The target is a YCII-related domain-containing protein from Actinomycetota. The site of interest spans a helical stretch, the loops near it and parts of the strands, and the binder is a nanobody (VHH).

Target sequence: MAKYVLLYQGGSVPQTPEEGKKVTDAWMAWFGAAGDAILDPGNAFGAESAEGADIPPSRVNGYTIVKADSSDQVEGLLKGHPHLSAGGRIEIHETVDM

Starting nanobody: QVQLVESGGGLVQAGDSLRLACAASGITFSYFNMGWFRQAPGKEREYIARISSTDGSTYYADSVKGRYTISRDNAKNTAYLQMNSLKPEDTANYYCAAVVGIVTGPQEAWYSYWGQGTQVTVSS

Predicted complex (target, then binder):
């Protein structure tokens, strides 16, 4: 069993309270379906800053951390994921330790 | 069923303090950012404070900064709003609200669960 960090890029931003509620309901449904696999439901990110080498910005706008036995299980968890439904991209990063 | 219930409102004098509480049920409380809003008669709802689900970081509107403090107790599934140095202008119906921390957008549009409100009236 390993930790997987899900990094969110892109996606649409709700423009109305009705859109906001639909998005929140979809996330709650996904968290419910994922159940105990959720280690950290995550947050949206605020302002980005960086130190060090001049590398292109990550453009990550939020994260979630899950546990799974394999990358195949993670891909299964992501079917119907609200960020994908919003037209976004999810980067999946396996940590090397639990 | 998700339920947010505010308490602690009432009639107070200018300069007094009040502490509002928002008890939550039907959610995994630790996953949610909690916010407080207020609405005075005839005015638009105002977003006044937020406390983050992950690190406890806070936001305050300029109208209340320095006088109000938001906090949370995850063991009790409760958010609090400590309101000090109250002014007649603070008279409003106060609502707590919740949004899962990963949702972004205009701040009011982020909040999907709302309490019924508790009235705070500040007399001069």
């Amino acid at each position: 069993m390993a930790k997987y960090v899900l990094l969110y890029q892109g996606g649409s931003v709700p423009q109305t309270p009705e859109e906001g509620k639909k998005v929140t309901d979809a996330w709650m449904a996904w968290f419910g379906a994922a159940g105990d696999a959720i280690l950290d439901p995550g947050n949206a990110f605020g302002a980005e800053s960086a130190e060090g080498a001049d590398i292109p910005p990550s453009r990550v706008n939020g994260y979630t951390i899950v546990k799974a036995d394999s990358s195949d299980q993670v891909e299964g968890l992501l079917k119907g994921h609200p960020h994908l439904s919003a037209g976004g991209r999810i980067e999946i990063h396996e940590t090397v330790d639990m | 069923q998700v339920q947010l219930v505010e308490s602690g409102g009432g009639l107070v004098q200018a300069g007094d303090s009040l502490r509002l509480a928002c008890a939550a049920s039907g959610i995994t409380f630790s996953y949610f950012n909690m916010g407080w809003f207020r609405q005075a008669p005839g005015k638009e709802r105002e977003y006044i404070a937020r406390i983050s689900s992950t690190d406890g970081s806070t936001y305050y509107a300029d109208s209340v900064k320095g006088r109000y403090t938001i906090s949370r107790d995850n063991a009790k599934n409760t958010a609090y709003l400590q309101m000090n140095s109250l002014k007649p202008e603070d008279t409003a119906n106060y609502y707590c609200a919740a949004v899962v921390g990963i949702v972004t957008g205009p701040q009011e549009a982020w909040y999907s669960y709302w309490g019924q409100g508790t009235q705070v009236t500040v007399s001069s």

All structures and outcomes here are computed, by predicting each complex and assessing its interface, and none is measured. Residues are numbered sequentially along each chain, without an antibody numbering scheme. Each trial mutates the best design so far and is compared with it. At first that is the starting nanobody, which cannot be placed reliably on the target.

## Trial 1: position 102

Tyrosine goes in place of Ile102 in the binder's CDR3, where no contacts can yet be assigned. Once it is in the sequence, predicted affinity is lower. The binder's placement stays uncertain, so contacts cannot explain the drop, and isoleucine stays.

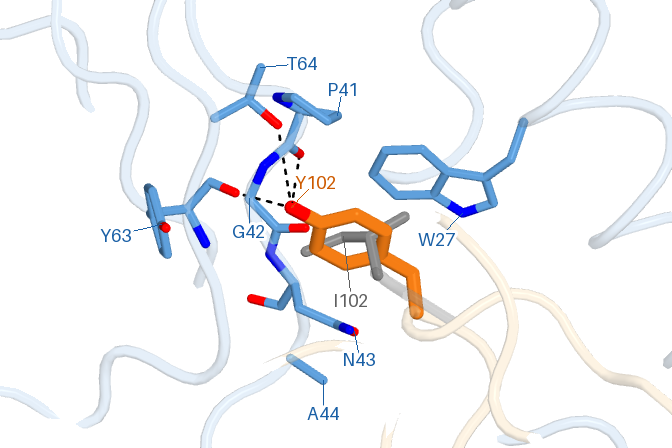
Tyrosine (orange) in place of Ile102 (gray), with target residues in blue, including Trp27, Pro41 and Tyr63. These views use one predicted model apiece and draw its polar contacts as dashes; a bond that most other predictions lack is treated as absent in the text.

## Trial 2: position 31

Asparagine goes in place of Tyr31 in CDR1, another residue without assignable partners. The likely effect is that modelled binding gets weaker. Neither complex is defined well enough to show why, and the mutation is dropped.

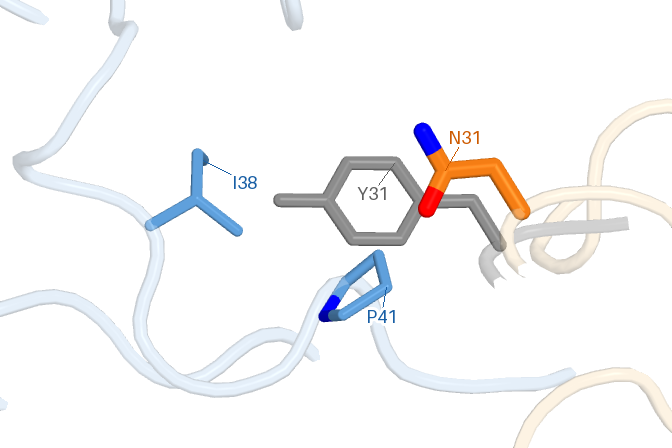
Asparagine in place of Tyr31, with target Ile38 and Pro41.

## Trial 3: positions 101 and 102

CDR3 receives arginine in place of Gly101 and asparagine in place of Ile102, neither of which has defined contacts. Bearing both substitutions, the binder is predicted to bind more strongly, and this becomes the best design so far.

The binder now has a definite position. Its Arg101 forms a salt bridge with target Asp40, lies along Pro41, Gly42 and Asn43, and hydrogen-bonds to Asn43 and the Gly42 backbone, while its own backbone pairs with that of Ala44. Binder Asn102 rests against target Trp27 and hydrogen-bonds to the Pro41 backbone. Hydrogen-bond donors probably suit this loop's exposed backbone, though neither mutation can be credited alone.

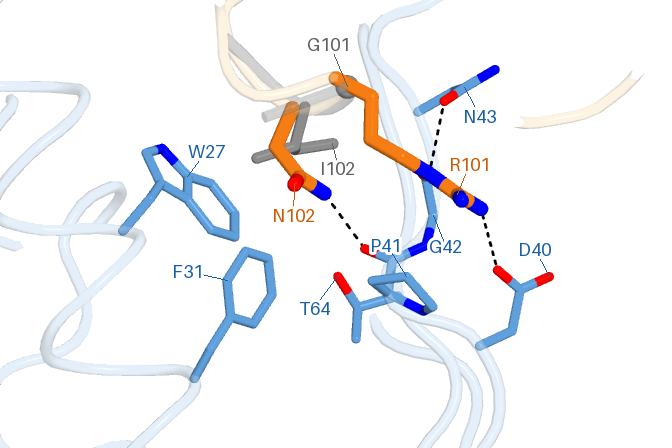
Arginine in place of Gly101 and asparagine in place of Ile102, with target residues including Trp27, Asp40, Pro41 and Asn43.

## Trial 4: position 113

Tyr113 in CDR3 lies against Lys21, Thr24 and Met28 of the target helix and hydrogen-bonds to Asp25. Consider histidine in its place, which tends to worsen predicted binding. The placement becomes uncertain, perhaps because the smaller ring cannot reproduce those contacts. Tyrosine is retained.

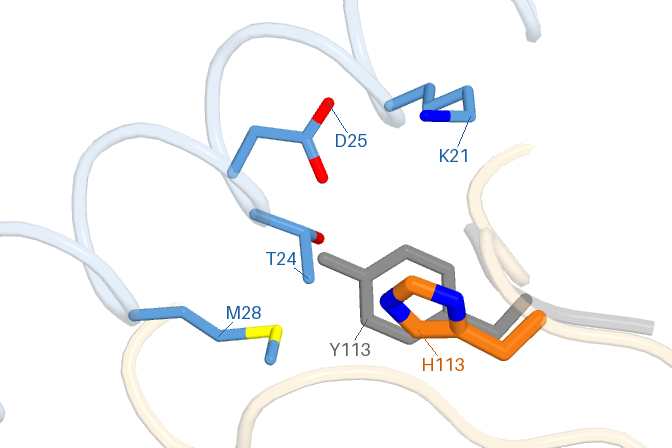
Histidine in place of Tyr113, with target Lys21, Thr24, Asp25 and Met28.

## Trial 5: position 101

Tyrosine goes in place of Arg101, the CDR3 residue that engages the target loop from Asp40 to Ala44. With this mutation, the modelled association seems to deteriorate sharply, and no dependable arrangement remains. A neutral, rigid ring probably cannot supply arginine's charge and flexible hydrogen bonding, so arginine stays.

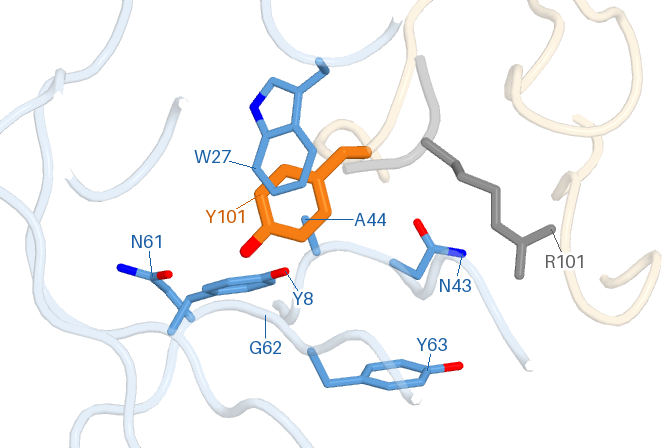
Tyrosine in place of Arg101, with target residues including Trp27, Asn43, Ala44 and Tyr63.

## Trial 6: position 31

Glutamate goes in place of binder Tyr31, which sits against target Phe31 and Pro41. Once it is in the sequence, expected affinity is far lower. The binder loses its defined position, plausibly because a charged group suits this nonpolar patch poorly. The mutation is discarded.

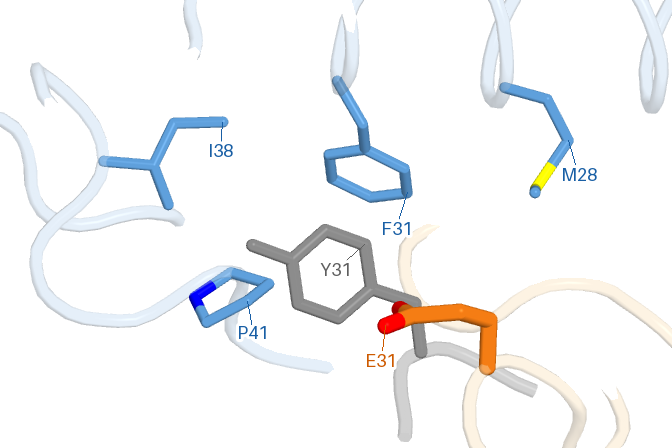
Glutamate in place of Tyr31, with target Met28, Phe31, Ile38 and Pro41.

## Trial 7: position 31

Isoleucine goes in place of binder Tyr31, at the same contact with target Phe31 and Pro41. The likely effect is that computed binding gets much weaker. The complex is again poorly defined, suggesting that hydrophobicity alone cannot stand in for tyrosine, which is kept.

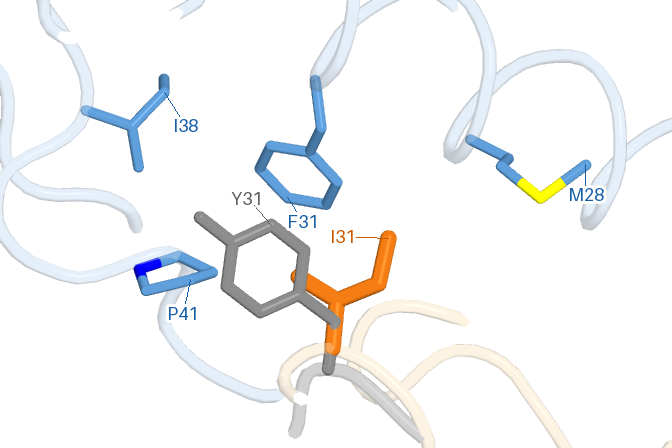
Isoleucine in place of Tyr31, with target Met28, Phe31, Ile38 and Pro41.

## Trial 8: positions 31 and 106

The binder takes phenylalanine in place of Tyr31, which meets target Phe31 and Pro41, and leucine in place of Pro106, a CDR3 residue that grazes target Val13. Bearing both substitutions, it is predicted to bind less strongly. Its placement is unreliable, and the cause could be the missing hydroxyl, a loosened CDR3 or both. Neither mutation is kept.

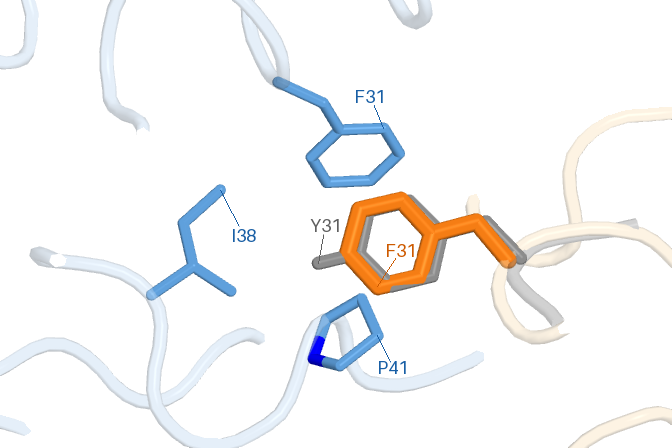
Phenylalanine in place of Tyr31, with target Phe31, Ile38 and Pro41.

## Trial 9: position 104

Thr104 in CDR3 contacts target Ala44 and Asn61. Consider arginine in its place, which tends to improve predicted binding and is carried forward.

Arg104 hydrogen-bonds to the backbone of target Gly10 and Gly11 and lies against Val13 and Asn61. Elsewhere, binder Trp110 gains contact with target Pro14, while binder Ser112 loses its hydrogen bonds to the backbone of target Gly20 and Lys21. The longer side chain probably helps by reaching backbone groups that threonine cannot.

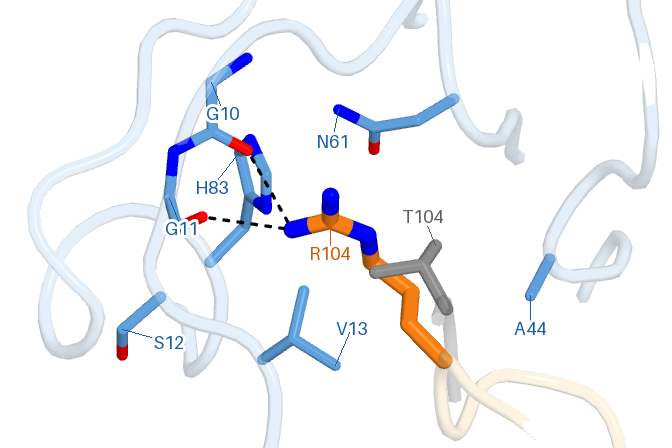
Arginine in place of Thr104, with target residues including Gly10, Gly11, Val13 and Asn61.

## Trial 10: position 53

Alanine goes in place of Ser53 in CDR2, which has no consistent target partner. With this mutation, the modelled association seems to hold. Alanine also finds no partner, which may explain the tolerance, although binder Arg101 picks up a hydrogen bond to target Asn43. The best design so far keeps serine.

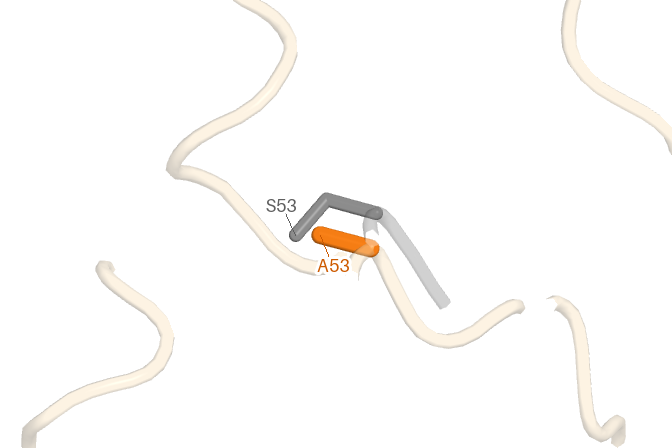
Alanine in place of Ser53, with no target residue near enough to draw.

## Trial 11: position 110

Phenylalanine goes in place of Trp110 in CDR3, which covers target Pro14, Gln15, Thr16 and Pro17. Once it is in the sequence, predicted affinity is about the same. The new ring trades target Gln15 for Gly20 and keeps the other partners, so a smaller aromatic appears sufficient. Tryptophan remains.

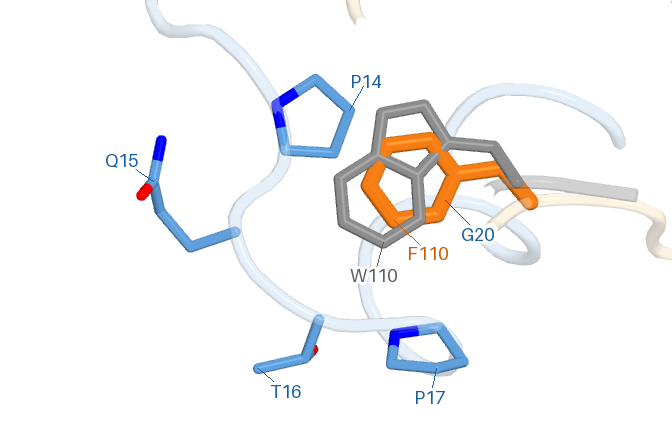
Phenylalanine in place of Trp110, with target Pro14, Gln15, Thr16, Pro17 and Gly20.

## Trial 12: position 102

Tryptophan goes in place of binder Asn102, which touches target Trp27 and Phe31 and hydrogen-bonds to the Pro41 backbone. The likely effect is that modelled binding gets far weaker. The binder can no longer be positioned with confidence. A bulky ring probably crowds this spot and sacrifices the hydrogen bond, and crowding would also fit the result for tyrosine here. Asparagine stays.

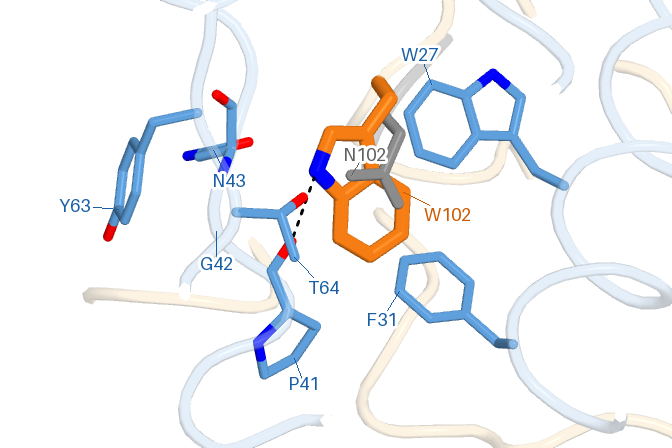
Tryptophan in place of Asn102, with target residues including Trp27, Phe31, Pro41 and Tyr63.

## Trial 13: position 113

Valine goes in place of binder Tyr113, now touching target Thr24 and Met28 and hydrogen-bonding to Asp25. Bearing this substitution, the binder is expected to bind with roughly unchanged strength. Valine makes no lasting contact, binder Asn102 parts from target Phe31, and binder Trp110 from target Gln15. Tyrosine's contacts therefore seem to bring little net benefit in this design, but valine is not adopted.

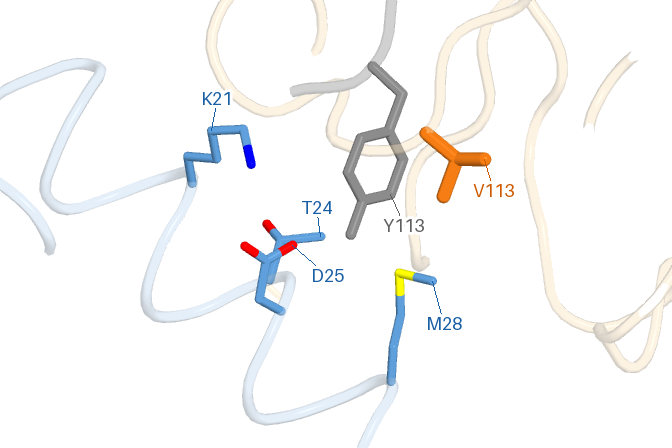
Valine in place of Tyr113, with target Lys21, Thr24, Asp25 and Met28.

## Trial 14: position 104

Binder Arg104 hydrogen-bonds to the backbone of target Gly10 and Gly11 and touches Val13 and Asn61. Consider methionine in its place, which tends to worsen computed binding. Methionine still reaches target Gly11, Val13 and Asn61 but forms no hydrogen bonds there. Arginine's polar, charged tip appears to matter beyond its length, and arginine is kept.

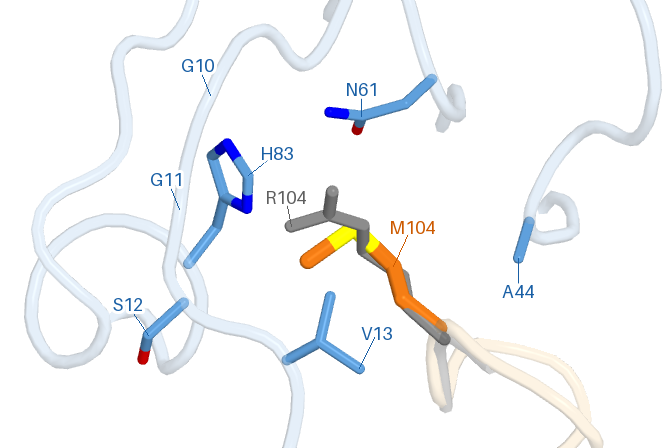
Methionine in place of Arg104, with target residues including Gly10, Gly11, Val13 and Asn61.

## Trial 15: position 113

Asparagine goes in place of binder Tyr113, whose target partners are Thr24, Asp25 and Met28. With this mutation, the predicted association seems to improve greatly, making this the best design so far.

Asn113 only brushes target Lys21, but the whole binder shifts. Its Phe32 now meets target Trp27 and Phe31, and its Asn102 hydrogen-bonds to the backbone of target Tyr63. In exchange, binder Arg101 and Asn102 leave target Pro41 and Phe31 respectively, and binder Arg104 loses its bond to target Gly10. The gain probably comes from this new seating, although the contacts do not explain why histidine and valine bring no such benefit.

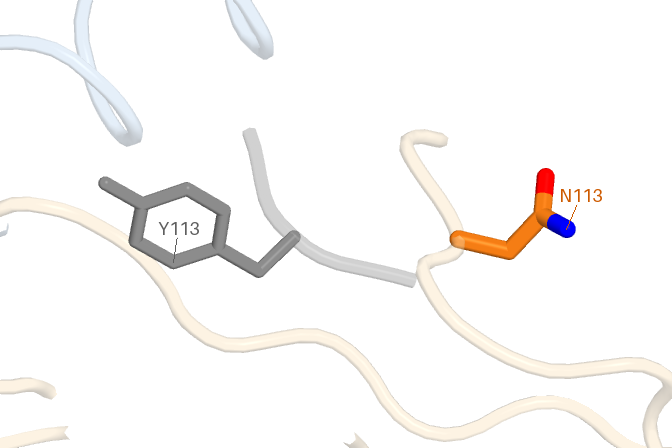
Asparagine in place of Tyr113, with the old binder laid onto the new pose and no target residue near enough to draw.

## Trial 16: position 106

Lysine goes in place of binder Pro106, which now leans on target Gln15. Once it is in the sequence, modelled affinity is much lower.

Lysine finds no stable partner. Binder Trp110 and Ser112 gain contacts with target Thr24, and Ser112 with target Asp25. However, binder Asn102 and Ser112 lose their bonds to the backbone of target Tyr63 and Pro17 respectively, and binder Trp114 leaves target Lys21. Such scattered changes suggest that proline's rigidity holds CDR3 in shape. Proline stays.

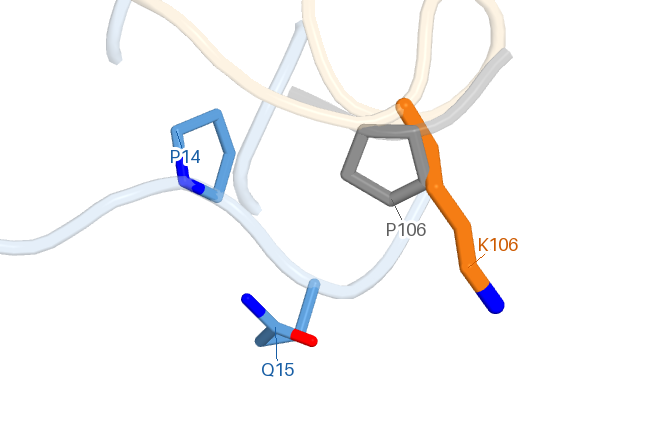
Lysine in place of Pro106, with target Pro14 and Gln15.

## Trial 17: position 31

Phenylalanine goes in place of binder Tyr31, this time alone, where tyrosine contacts target Phe31, Ile38 and Pro41. The likely effect is that predicted binding gets far weaker.

The ring keeps the same partners. Binder Phe32 loses target Trp27, binder Pro106 loses target Gln15, and binder Arg104 moves from target Ala44 to Asn61. The hydroxyl seems to matter for the overall seating, though no direct contact shows how. Tyrosine is retained.

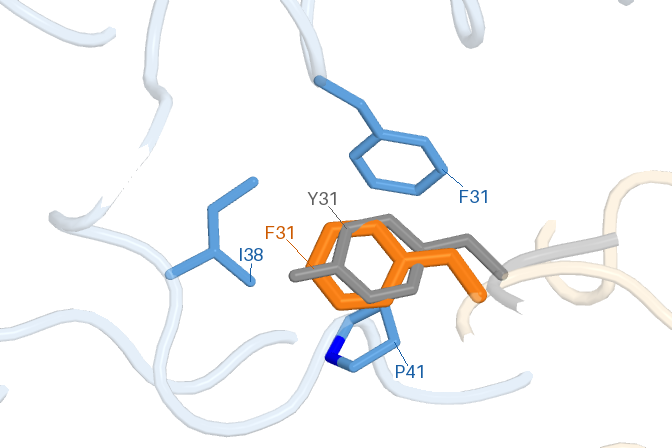
Phenylalanine in place of Tyr31, with target Phe31, Ile38 and Pro41.

## Trial 18: position 54

Serine goes in place of Thr54 in CDR2, which hydrogen-bonds to target Asn43. Bearing this substitution, the binder is predicted to bind much less strongly.

Serine only skims Asn43. Binder Phe32, Pro106 and Ala109 lose target Trp27, Gln15 and Pro14 respectively, while binder Trp110 gains contacts with target Val13 and Thr24. Threonine's methyl group may orient its hydroxyl for the hydrogen bond. The mutation is dropped.

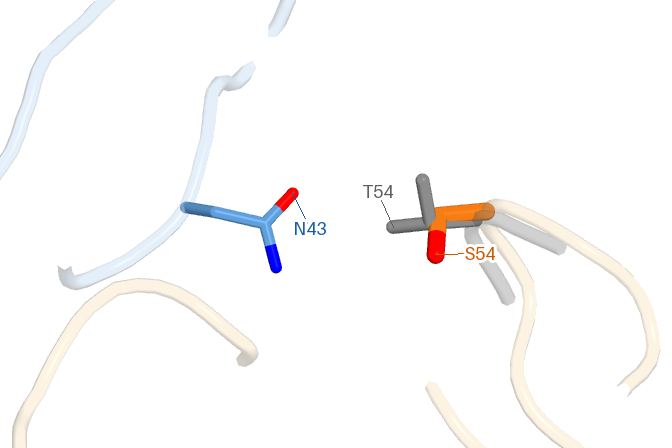
Serine in place of Thr54, with target Asn43.

## The resulting design

The overall best comes from trial 15. It carries arginine in place of Gly101, asparagine in place of Ile102, arginine in place of Thr104 and asparagine in place of Tyr113. Its interface is confidently modelled, and its predicted binding is far better than the starting nanobody's.

Final sequence: QVQLVESGGGLVQAGDSLRLACAASGITFSYFNMGWFRQAPGKEREYIARISSTDGSTYYADSVKGRYTISRDNAKNTAYLQMNSLKPEDTANYYCAAVVRNVRGPQEAWYSNWGQGTQVTVSS

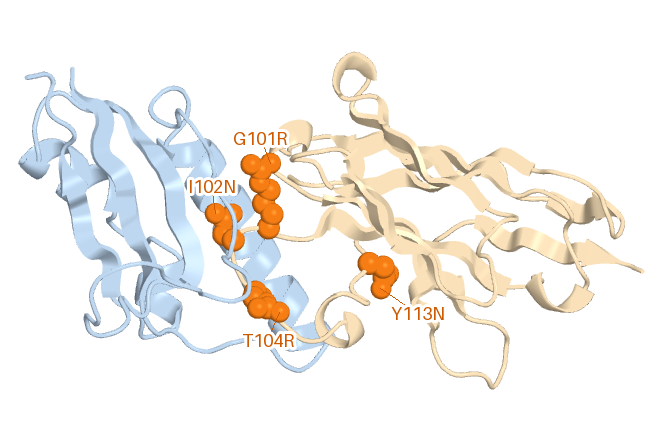
The final complex, with the target pale blue, the binder pale orange and the side chains that differ from the start as orange spheres.

## What this target wants

The predictions favor polar side chains along the target loop from Pro41 to Ala44. Binder Arg101 bonds to the backbone of target Gly42 and Ala44, compact Asn102 bridges the backbone of target Pro41 and Tyr63, and binder Thr54 bonds to target Asn43. Arginine is also preferred at binder position 104, although in the final complex it simply rests on target Ala44.

On the target's nonpolar surface, they favor aromatic and aliphatic partners. Binder Tyr31 covers target Phe31, Ile38 and Pro41, while binder Phe32, Val100 and Val103, none of them varied, gather around target Trp27. Binder Ser112 and framework Trp114, also unvaried, hold the target helix. Proline is favored at binder position 106, either tryptophan or phenylalanine appears to serve at 110, and asparagine does best at 113 despite making almost no contact.

The predictions argue against aromatic rings at binder positions 101 and 102, methionine at 104, lysine at 106, histidine at 113 and every replacement tried for Tyr31. They also counsel care with conservative mutations, since removing just the hydroxyl of Tyr31 or the methyl of Thr54 greatly weakens modelled binding.